# Tuning a minibinder against a Kangiella DUF1508 protein

The target is a DUF1508 domain-containing protein from Kangiella, possibly just one domain of it.

Target sequence: MSKFSVIAGSFPTGAGRFTIRNFTLPGDDNHYLCETVSAQQIDLISNRQSHYQPILEAEANAEALPKLSDKNQAIFLARLKDGRSFVAASDHATFHKILKALEQQTDVALEISSSAA

Starting binder, a 94-residue minibinder: NELNISEEDRRDFLEQINEQLSRAGIRPLTEEEFRRFLRERASVLERYGMSGPNPAEAMHRYGMRAVSRVVRRGGSVEDLPRAFEEVVEEAARA

The target's site spans strand residues, including Arg17, Thr19, Asn22, Thr24 and Cys34, and loops bearing Ile20, Arg21, Tyr32 and Leu33. The binder faces it with its first and third helices. All structures here are predicted, and every outcome is computed from them rather than measured. Each trial mutates the best binder so far, called the parent.

## Trial 1

With glutamine 16 to leucine and histidine 60 to tyrosine, the binder is expected to bind far less tightly. Leu16, in the first helix, cannot keep glutamine's hydrogen bonds to the target's Thr19 and Thr24. Tyr60, in the third, bonds to Thr24 instead of Asn22. The binder's Asp12 also loses the target's Arg17 and Thr19, suggesting a disrupted polar network.

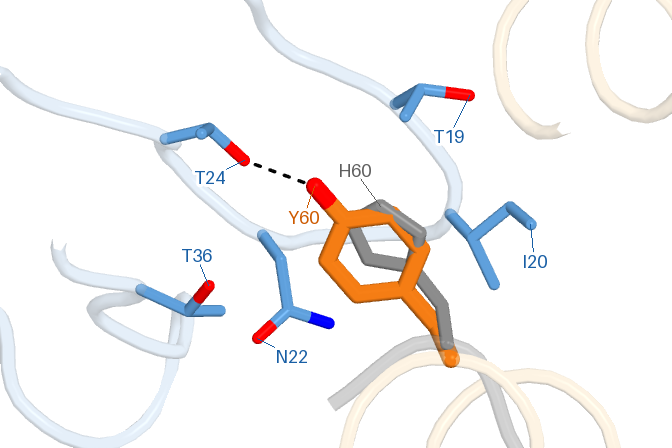
Histidine 60 to tyrosine near the target's Thr19, Asn22 and Thr24, with the old side chain gray, the new one orange and target residues blue. In every panel, a dashed line is a polar contact in that particular model; the text counts only contacts that most of the models share.

## Trial 2

Compared with the parent, the binder carrying aspartate 9 to glutamate and phenylalanine 13 to leucine shows a large predicted loss of affinity. In the parent, Asp9 touches the target's Ile20 and pairs with Lys97, while Phe13 grazes Ile20. The variant has no reliable placement, leaving the cause unclear.

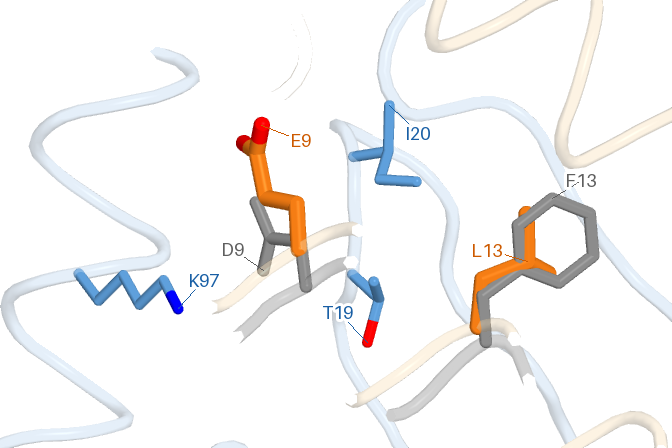
Aspartate 9 to glutamate and phenylalanine 13 to leucine, with the target's Thr19, Ile20 and Lys97.

## Trial 3

For glutamate 57 to arginine and arginine 72 to glutamate, the prediction is much worse. These third-helix residues originally meet the target's Ile20 to Asn22 stretch and Leu33, respectively. No dependable complex emerges, though a positive charge beside the target's Arg21 is plausibly unwelcome.

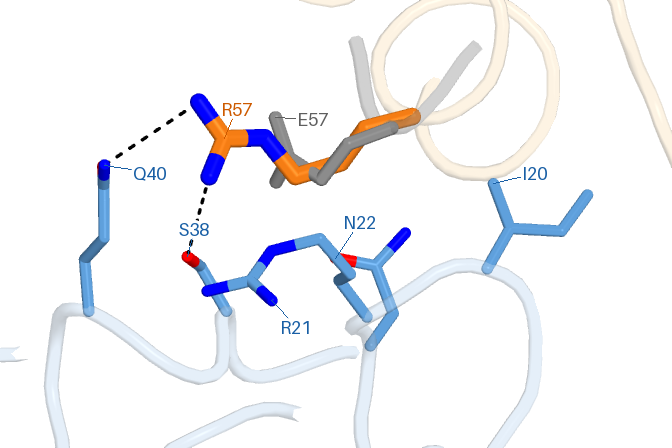
Glutamate 57 to arginine, with the target's Arg21, Asn22 and Ser38.

## Trial 4

With aspartate 12 to tyrosine, glutamine 20 to phenylalanine and glutamate 57 to asparagine, binding is expected to be far weaker. Tyr12 trades the target's Arg17 and Thr19 for Met1. Phe20 cannot make glutamine's hydrogen bond to the backbone of the target's Tyr32, and Asn57 bonds around Asn22 but loses Ser38. The new contacts apparently do not replace the old.

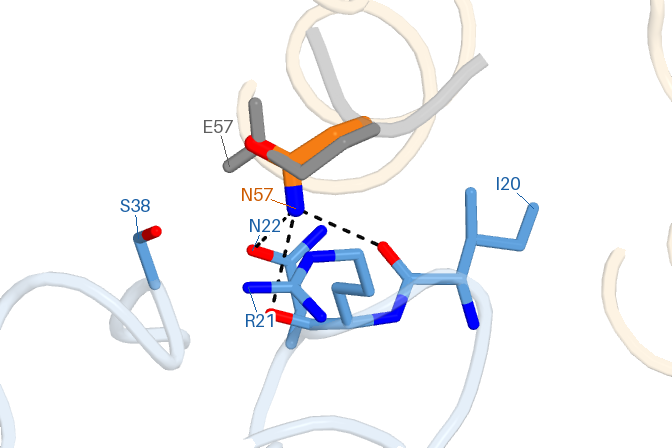
Glutamate 57 to asparagine, with the target's Ile20, Arg21, Asn22 and Ser38.

## Trial 5

Relative to the parent, arginine 23 to histidine and histidine 60 to phenylalanine bring a predicted gain in affinity. His23 still rests against the target's Tyr32. Phe60 gives up a hydrogen bond to the target's Asn22 but reaches Thr36, and its nonpolar ring may suit Ile20 and the threonine methyl groups. The binder's Glu57 also gains a salt bridge to the target's Arg21. Both mutations carry forward, though their contributions cannot be separated.

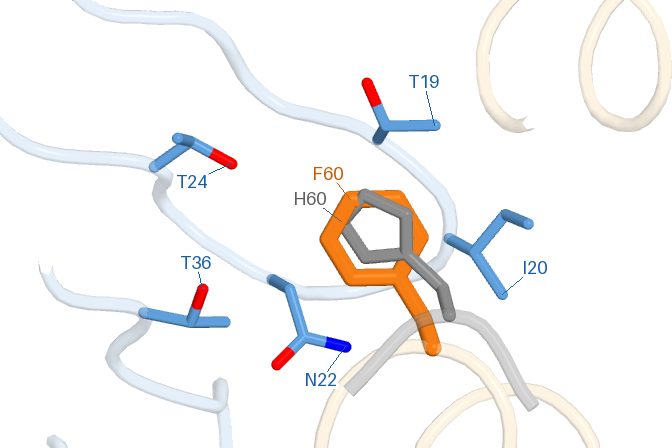
Histidine 60 to phenylalanine, with the target's Thr19, Ile20, Asn22 and Thr36.

## Trial 6

The computed verdict on aspartate 9 to glutamate and glutamate 57 to tyrosine is much worse. The variant cannot be placed with confidence. Asp9 originally touches the target's Ile20, and tyrosine lacks the charge with which Glu57 engages Arg21, a possible cause.

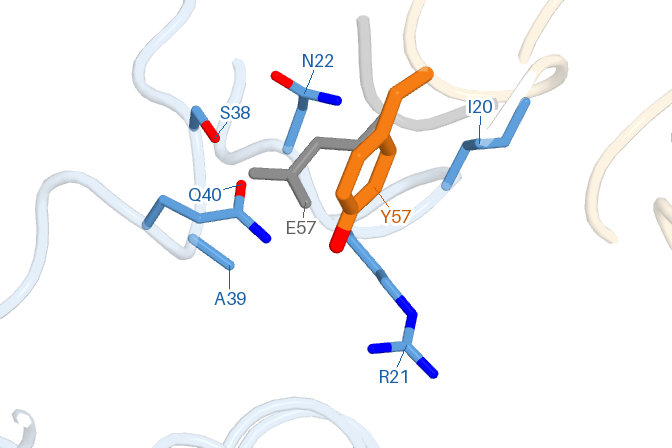
Glutamate 57 to tyrosine, with the target's Arg21, Ser38, Ala39 and Gln40.

## Trial 7

With aspartate 9 to arginine and glutamine 20 to aspartate, the binder is expected to hold far less tightly. The original residues touch the target's Ile20 and Cys34, respectively. Both mutations alter charge at the interface, but without a trustworthy structure neither can be singled out.

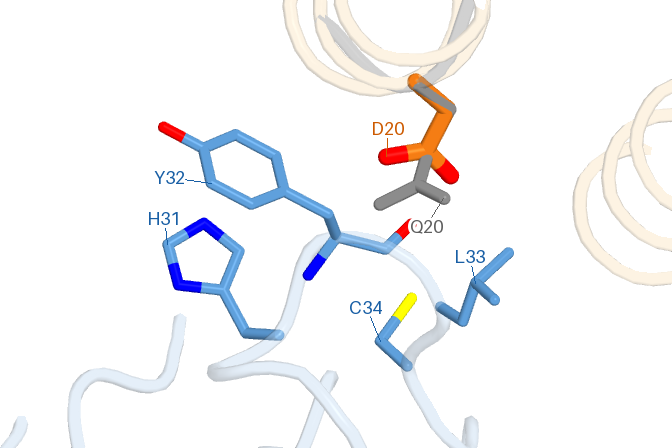
Glutamine 20 to aspartate, laid onto the earlier design's pose, with the target's Tyr32, Leu33 and Cys34.

## Trial 8

Against the parent, isoleucine 5 to serine, glutamate 19 to isoleucine and glutamine 20 to glutamate give a large predicted drop in affinity. Ser5, in a loop, lets go of the target's Ile20, while Glu20 still touches Cys34. Ile19 cannot form the salt bridge to the target's Arg17, and the binder's Asp12 loses its own, so weaker charge pairing probably contributes.

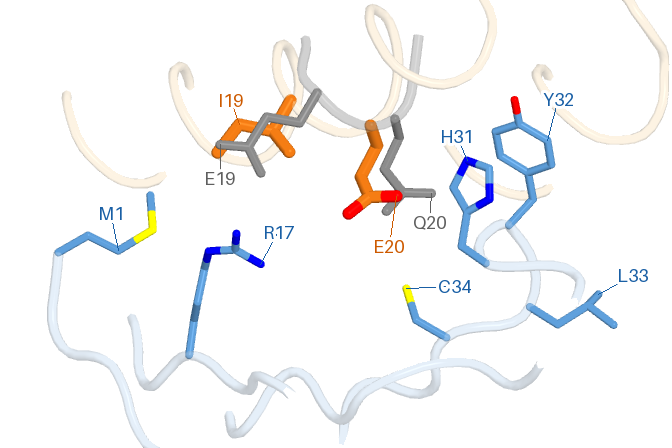
Glutamine 20 to glutamate and glutamate 19 to isoleucine, with the target's Arg17, Tyr32 and Cys34.

## Trial 9

In a word, the prediction for aspartate 12 to leucine and glutamine 20 to tyrosine is worse. Leu12 keeps the target's Met1 but loses Arg17 and Thr19. Tyr20 adds contact with the target's Thr24, apparently too little to compensate.

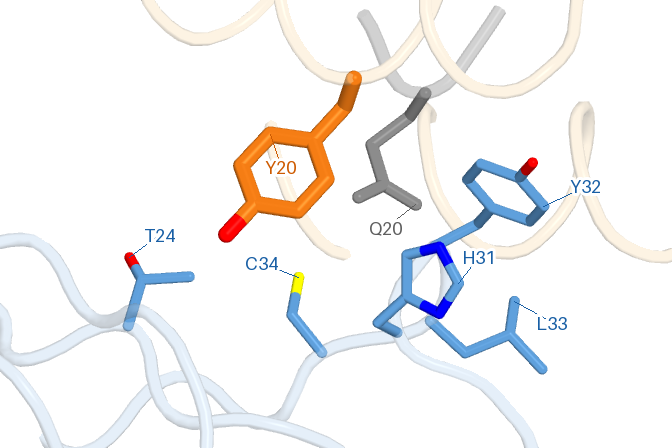
Glutamine 20 to tyrosine, with the target's Thr24, Tyr32 and Cys34.

## Trial 10

With aspartate 12 to phenylalanine and glutamate 57 to serine, much looser binding is expected. No convincing arrangement is found, perhaps because these mutations remove acidic partners of the target's Arg17 and Arg21 at once.

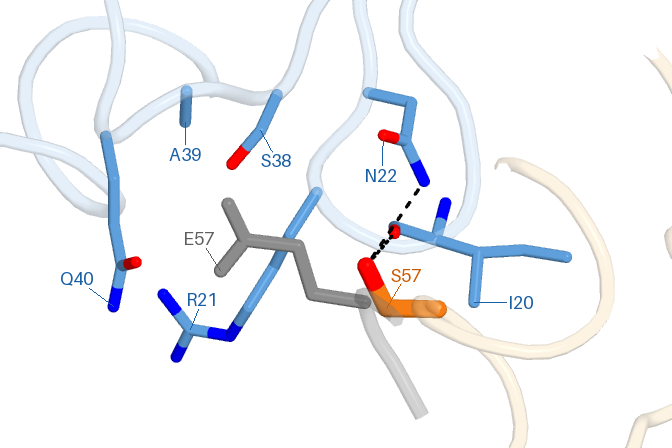
Glutamate 57 to serine, with the target's Arg21, Asn22 and Ser38.

## Trial 11

Beside the parent, the binder carrying aspartate 9 to serine, glutamine 20 to leucine and methionine 64 to glutamate shows a steep predicted loss of affinity. Ser9 keeps the target's Ile20, Leu20 leaves Cys34, and position 64 remains marginal. The binder's Asp12 again loses the target's Arg17 and Thr19, suggesting that nearby changes easily unsettle it.

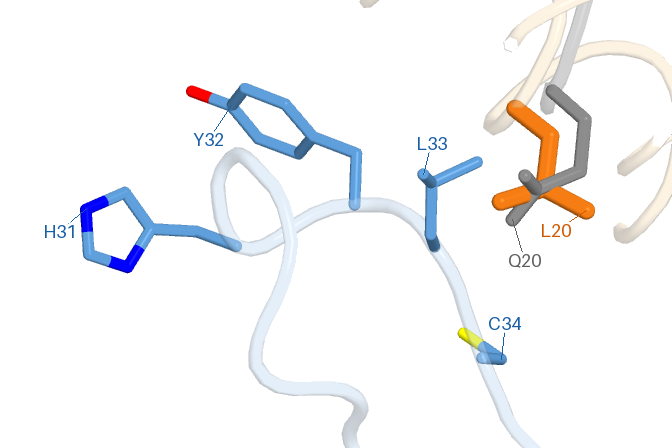
Glutamine 20 to leucine, with the target's Tyr32, Leu33 and Cys34.

## Trial 12

For alanine 83 to valine and valine 88 to alanine, the computed verdict is better. Neither fourth-helix position makes lasting contact with the target, before or after. The binder's Arg61 gains the target's Gln41 and drops a hydrogen bond to Ser38, but the contacts do not explain the result. This variant becomes the parent.

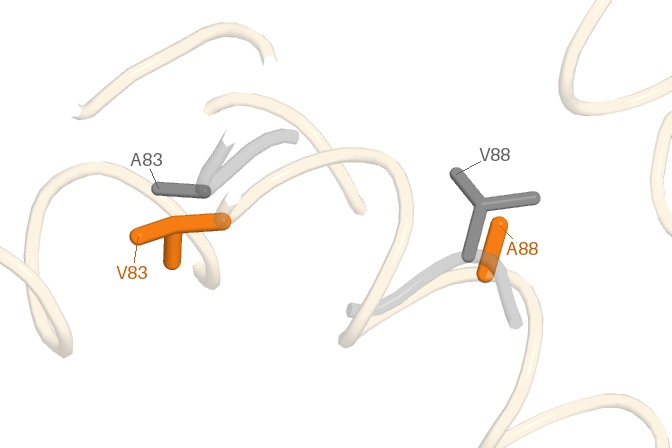
Alanine 83 to valine and valine 88 to alanine, with no target residue close enough to draw.

## Trial 13

With glutamate 2 to leucine, serine 68 to valine and glycine 75 to glutamate, the binder is expected to bind more tightly. Loop positions 2 and 75 make no steady contact. Where Ser68 only brushes the target's Leu33, Val68 settles against it, a plausible hydrophobic gain. The binder's Gln20 also adds a hydrogen bond to the backbone of the target's Cys34. All three mutations are kept.

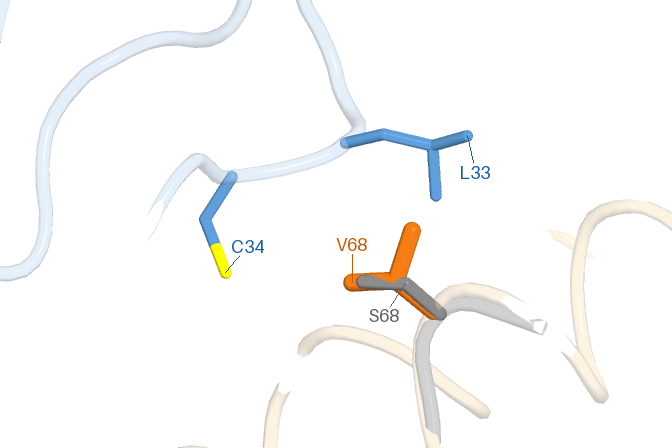
Serine 68 to valine, with the target's Leu33 and Cys34.

## Trial 14

Compared with the parent, aspartate 12 to phenylalanine, glutamine 16 to leucine and glutamine 20 to valine bring a predicted loss of affinity. The new side chains touch the target's Met1, Thr24 and Leu33, but surrender the salt bridge to Arg17 and hydrogen bonds to Thr19, Thr24 and the Tyr32 and Cys34 backbone. This face seems to need polar partners.

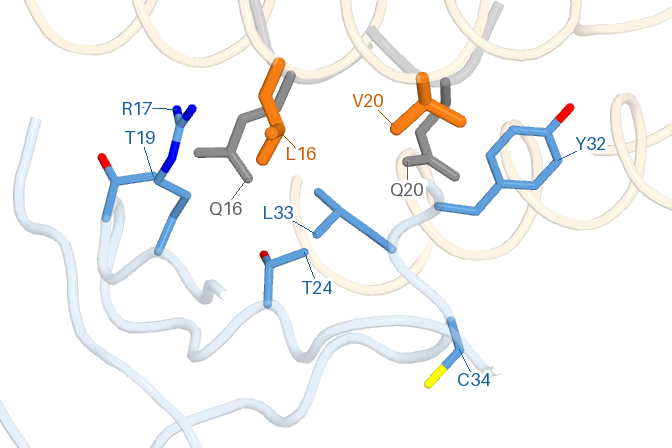
Glutamine 16 to leucine and glutamine 20 to valine, with the target's Thr19, Thr24, Tyr32 and Cys34.

## Trial 15

The prediction for arginine 41 to asparagine, glutamate 57 to valine and valine 68 to asparagine is much worse. Position 41 stays off the interface. Val57 loses the salt bridge to the target's Arg21 and hydrogen bonds to the Ala39 and Gln40 backbone. Asn68 exchanges the target's Leu33 for a bond to the Cys34 backbone. Either interface change could be costly.

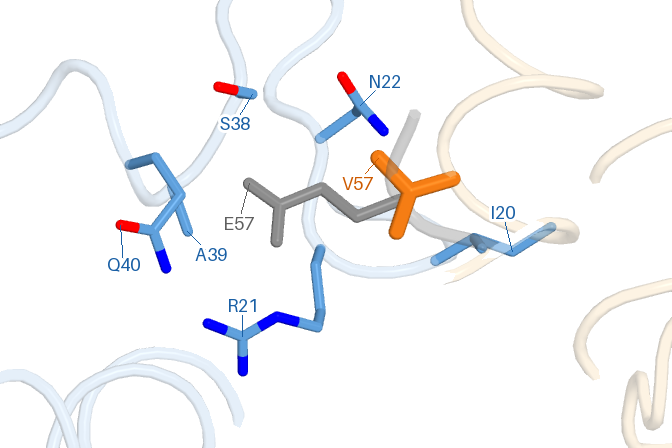
Glutamate 57 to valine, with the target's Arg21, Ala39 and Gln40.

## Trial 16

With histidine 23 to arginine and phenylalanine 60 to tyrosine, binding is expected to weaken greatly. Arg23 bonds to the backbone of the target's His31 rather than Tyr32. Tyr60 keeps the ring's contacts and bonds to the target's Thr24, while the binder's Gln16 loses that bond. The added hydroxyl may intrude on the polar network, consistent with trial 1.

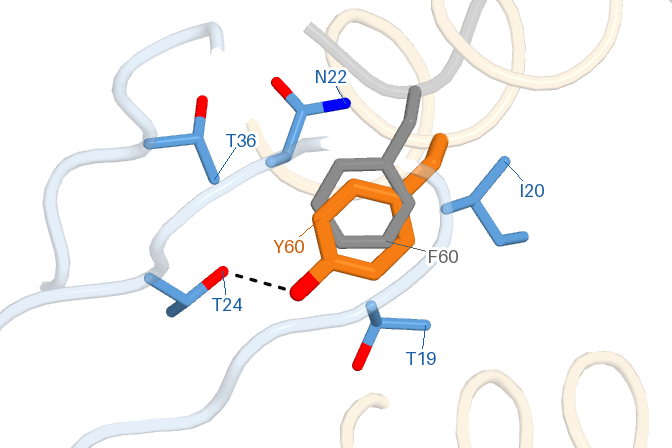
Phenylalanine 60 to tyrosine, with the target's Thr19, Thr24 and Thr36.

## Trial 17

Relative to the parent, the binder carrying alanine 58 to aspartate, phenylalanine 60 to histidine and glutamate 75 to leucine shows lower predicted affinity. Positions 58 and 75 make no lasting contact. His60 regains the hydrogen bond to the target's Asn22 but loses Thr19 and Thr36, suggesting that nonpolar coverage matters more here.

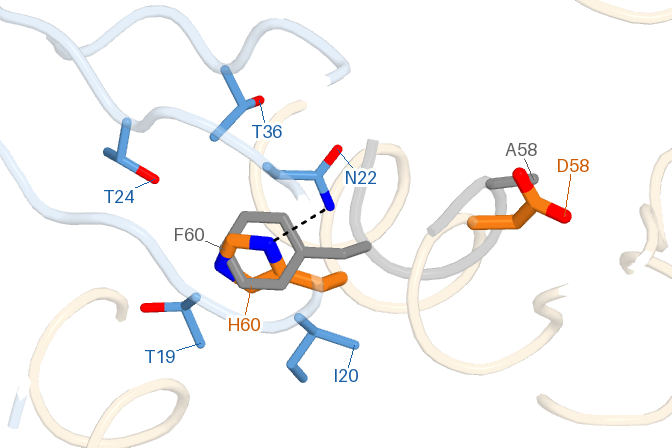
Phenylalanine 60 to histidine and alanine 58 to aspartate, with the target's Thr19, Asn22 and Thr36.

## What the target wants

The best design comes from trial 13 and combines the mutations of trials 5, 12 and 13. It is predicted to bind far better than the starting binder, with a confidently modelled interface.

Final sequence: NLLNISEEDRRDFLEQINEQLSHAGIRPLTEEEFRRFLRERASVLERYGMSGPNPAEAMFRYGMRAVVRVVRRGESVEDLPRVFEEVAEEAARA

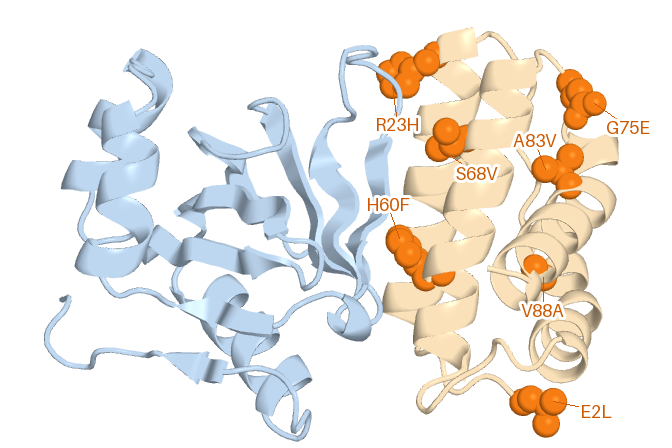
The final complex, with the target pale blue, the binder pale orange and side chains differing from the start as orange spheres.

Every trial combines mutations, so individual preferences remain inferences. On the binder's first helix, the predictions favor acidic Asp12, Glu15 and Glu19 around the target's Arg17. They also favor hydrogen bonders: Gln16 for the target's Thr19 and Thr24, and Gln20 and His23 for the backbone around Tyr32. The binder's Ile5, Asp9 and Phe13 help cover the target's Ile20.

On the third helix, they favor Glu57, whose charge and length suit the target's Arg21 and the Ala39 and Gln40 backbone. They also favor a nonpolar ring at position 60, over the target's Thr19, Ile20 and Thr36, and a small hydrophobic residue at 68, joining the binder's Val71 and Arg72 against the target's Leu33.

The predictions argue against replacing the binder's Asp9 or Glu57, putting hydrophobic side chains at 12, 16 or 20, and adding a hydroxyl to the ring at 60.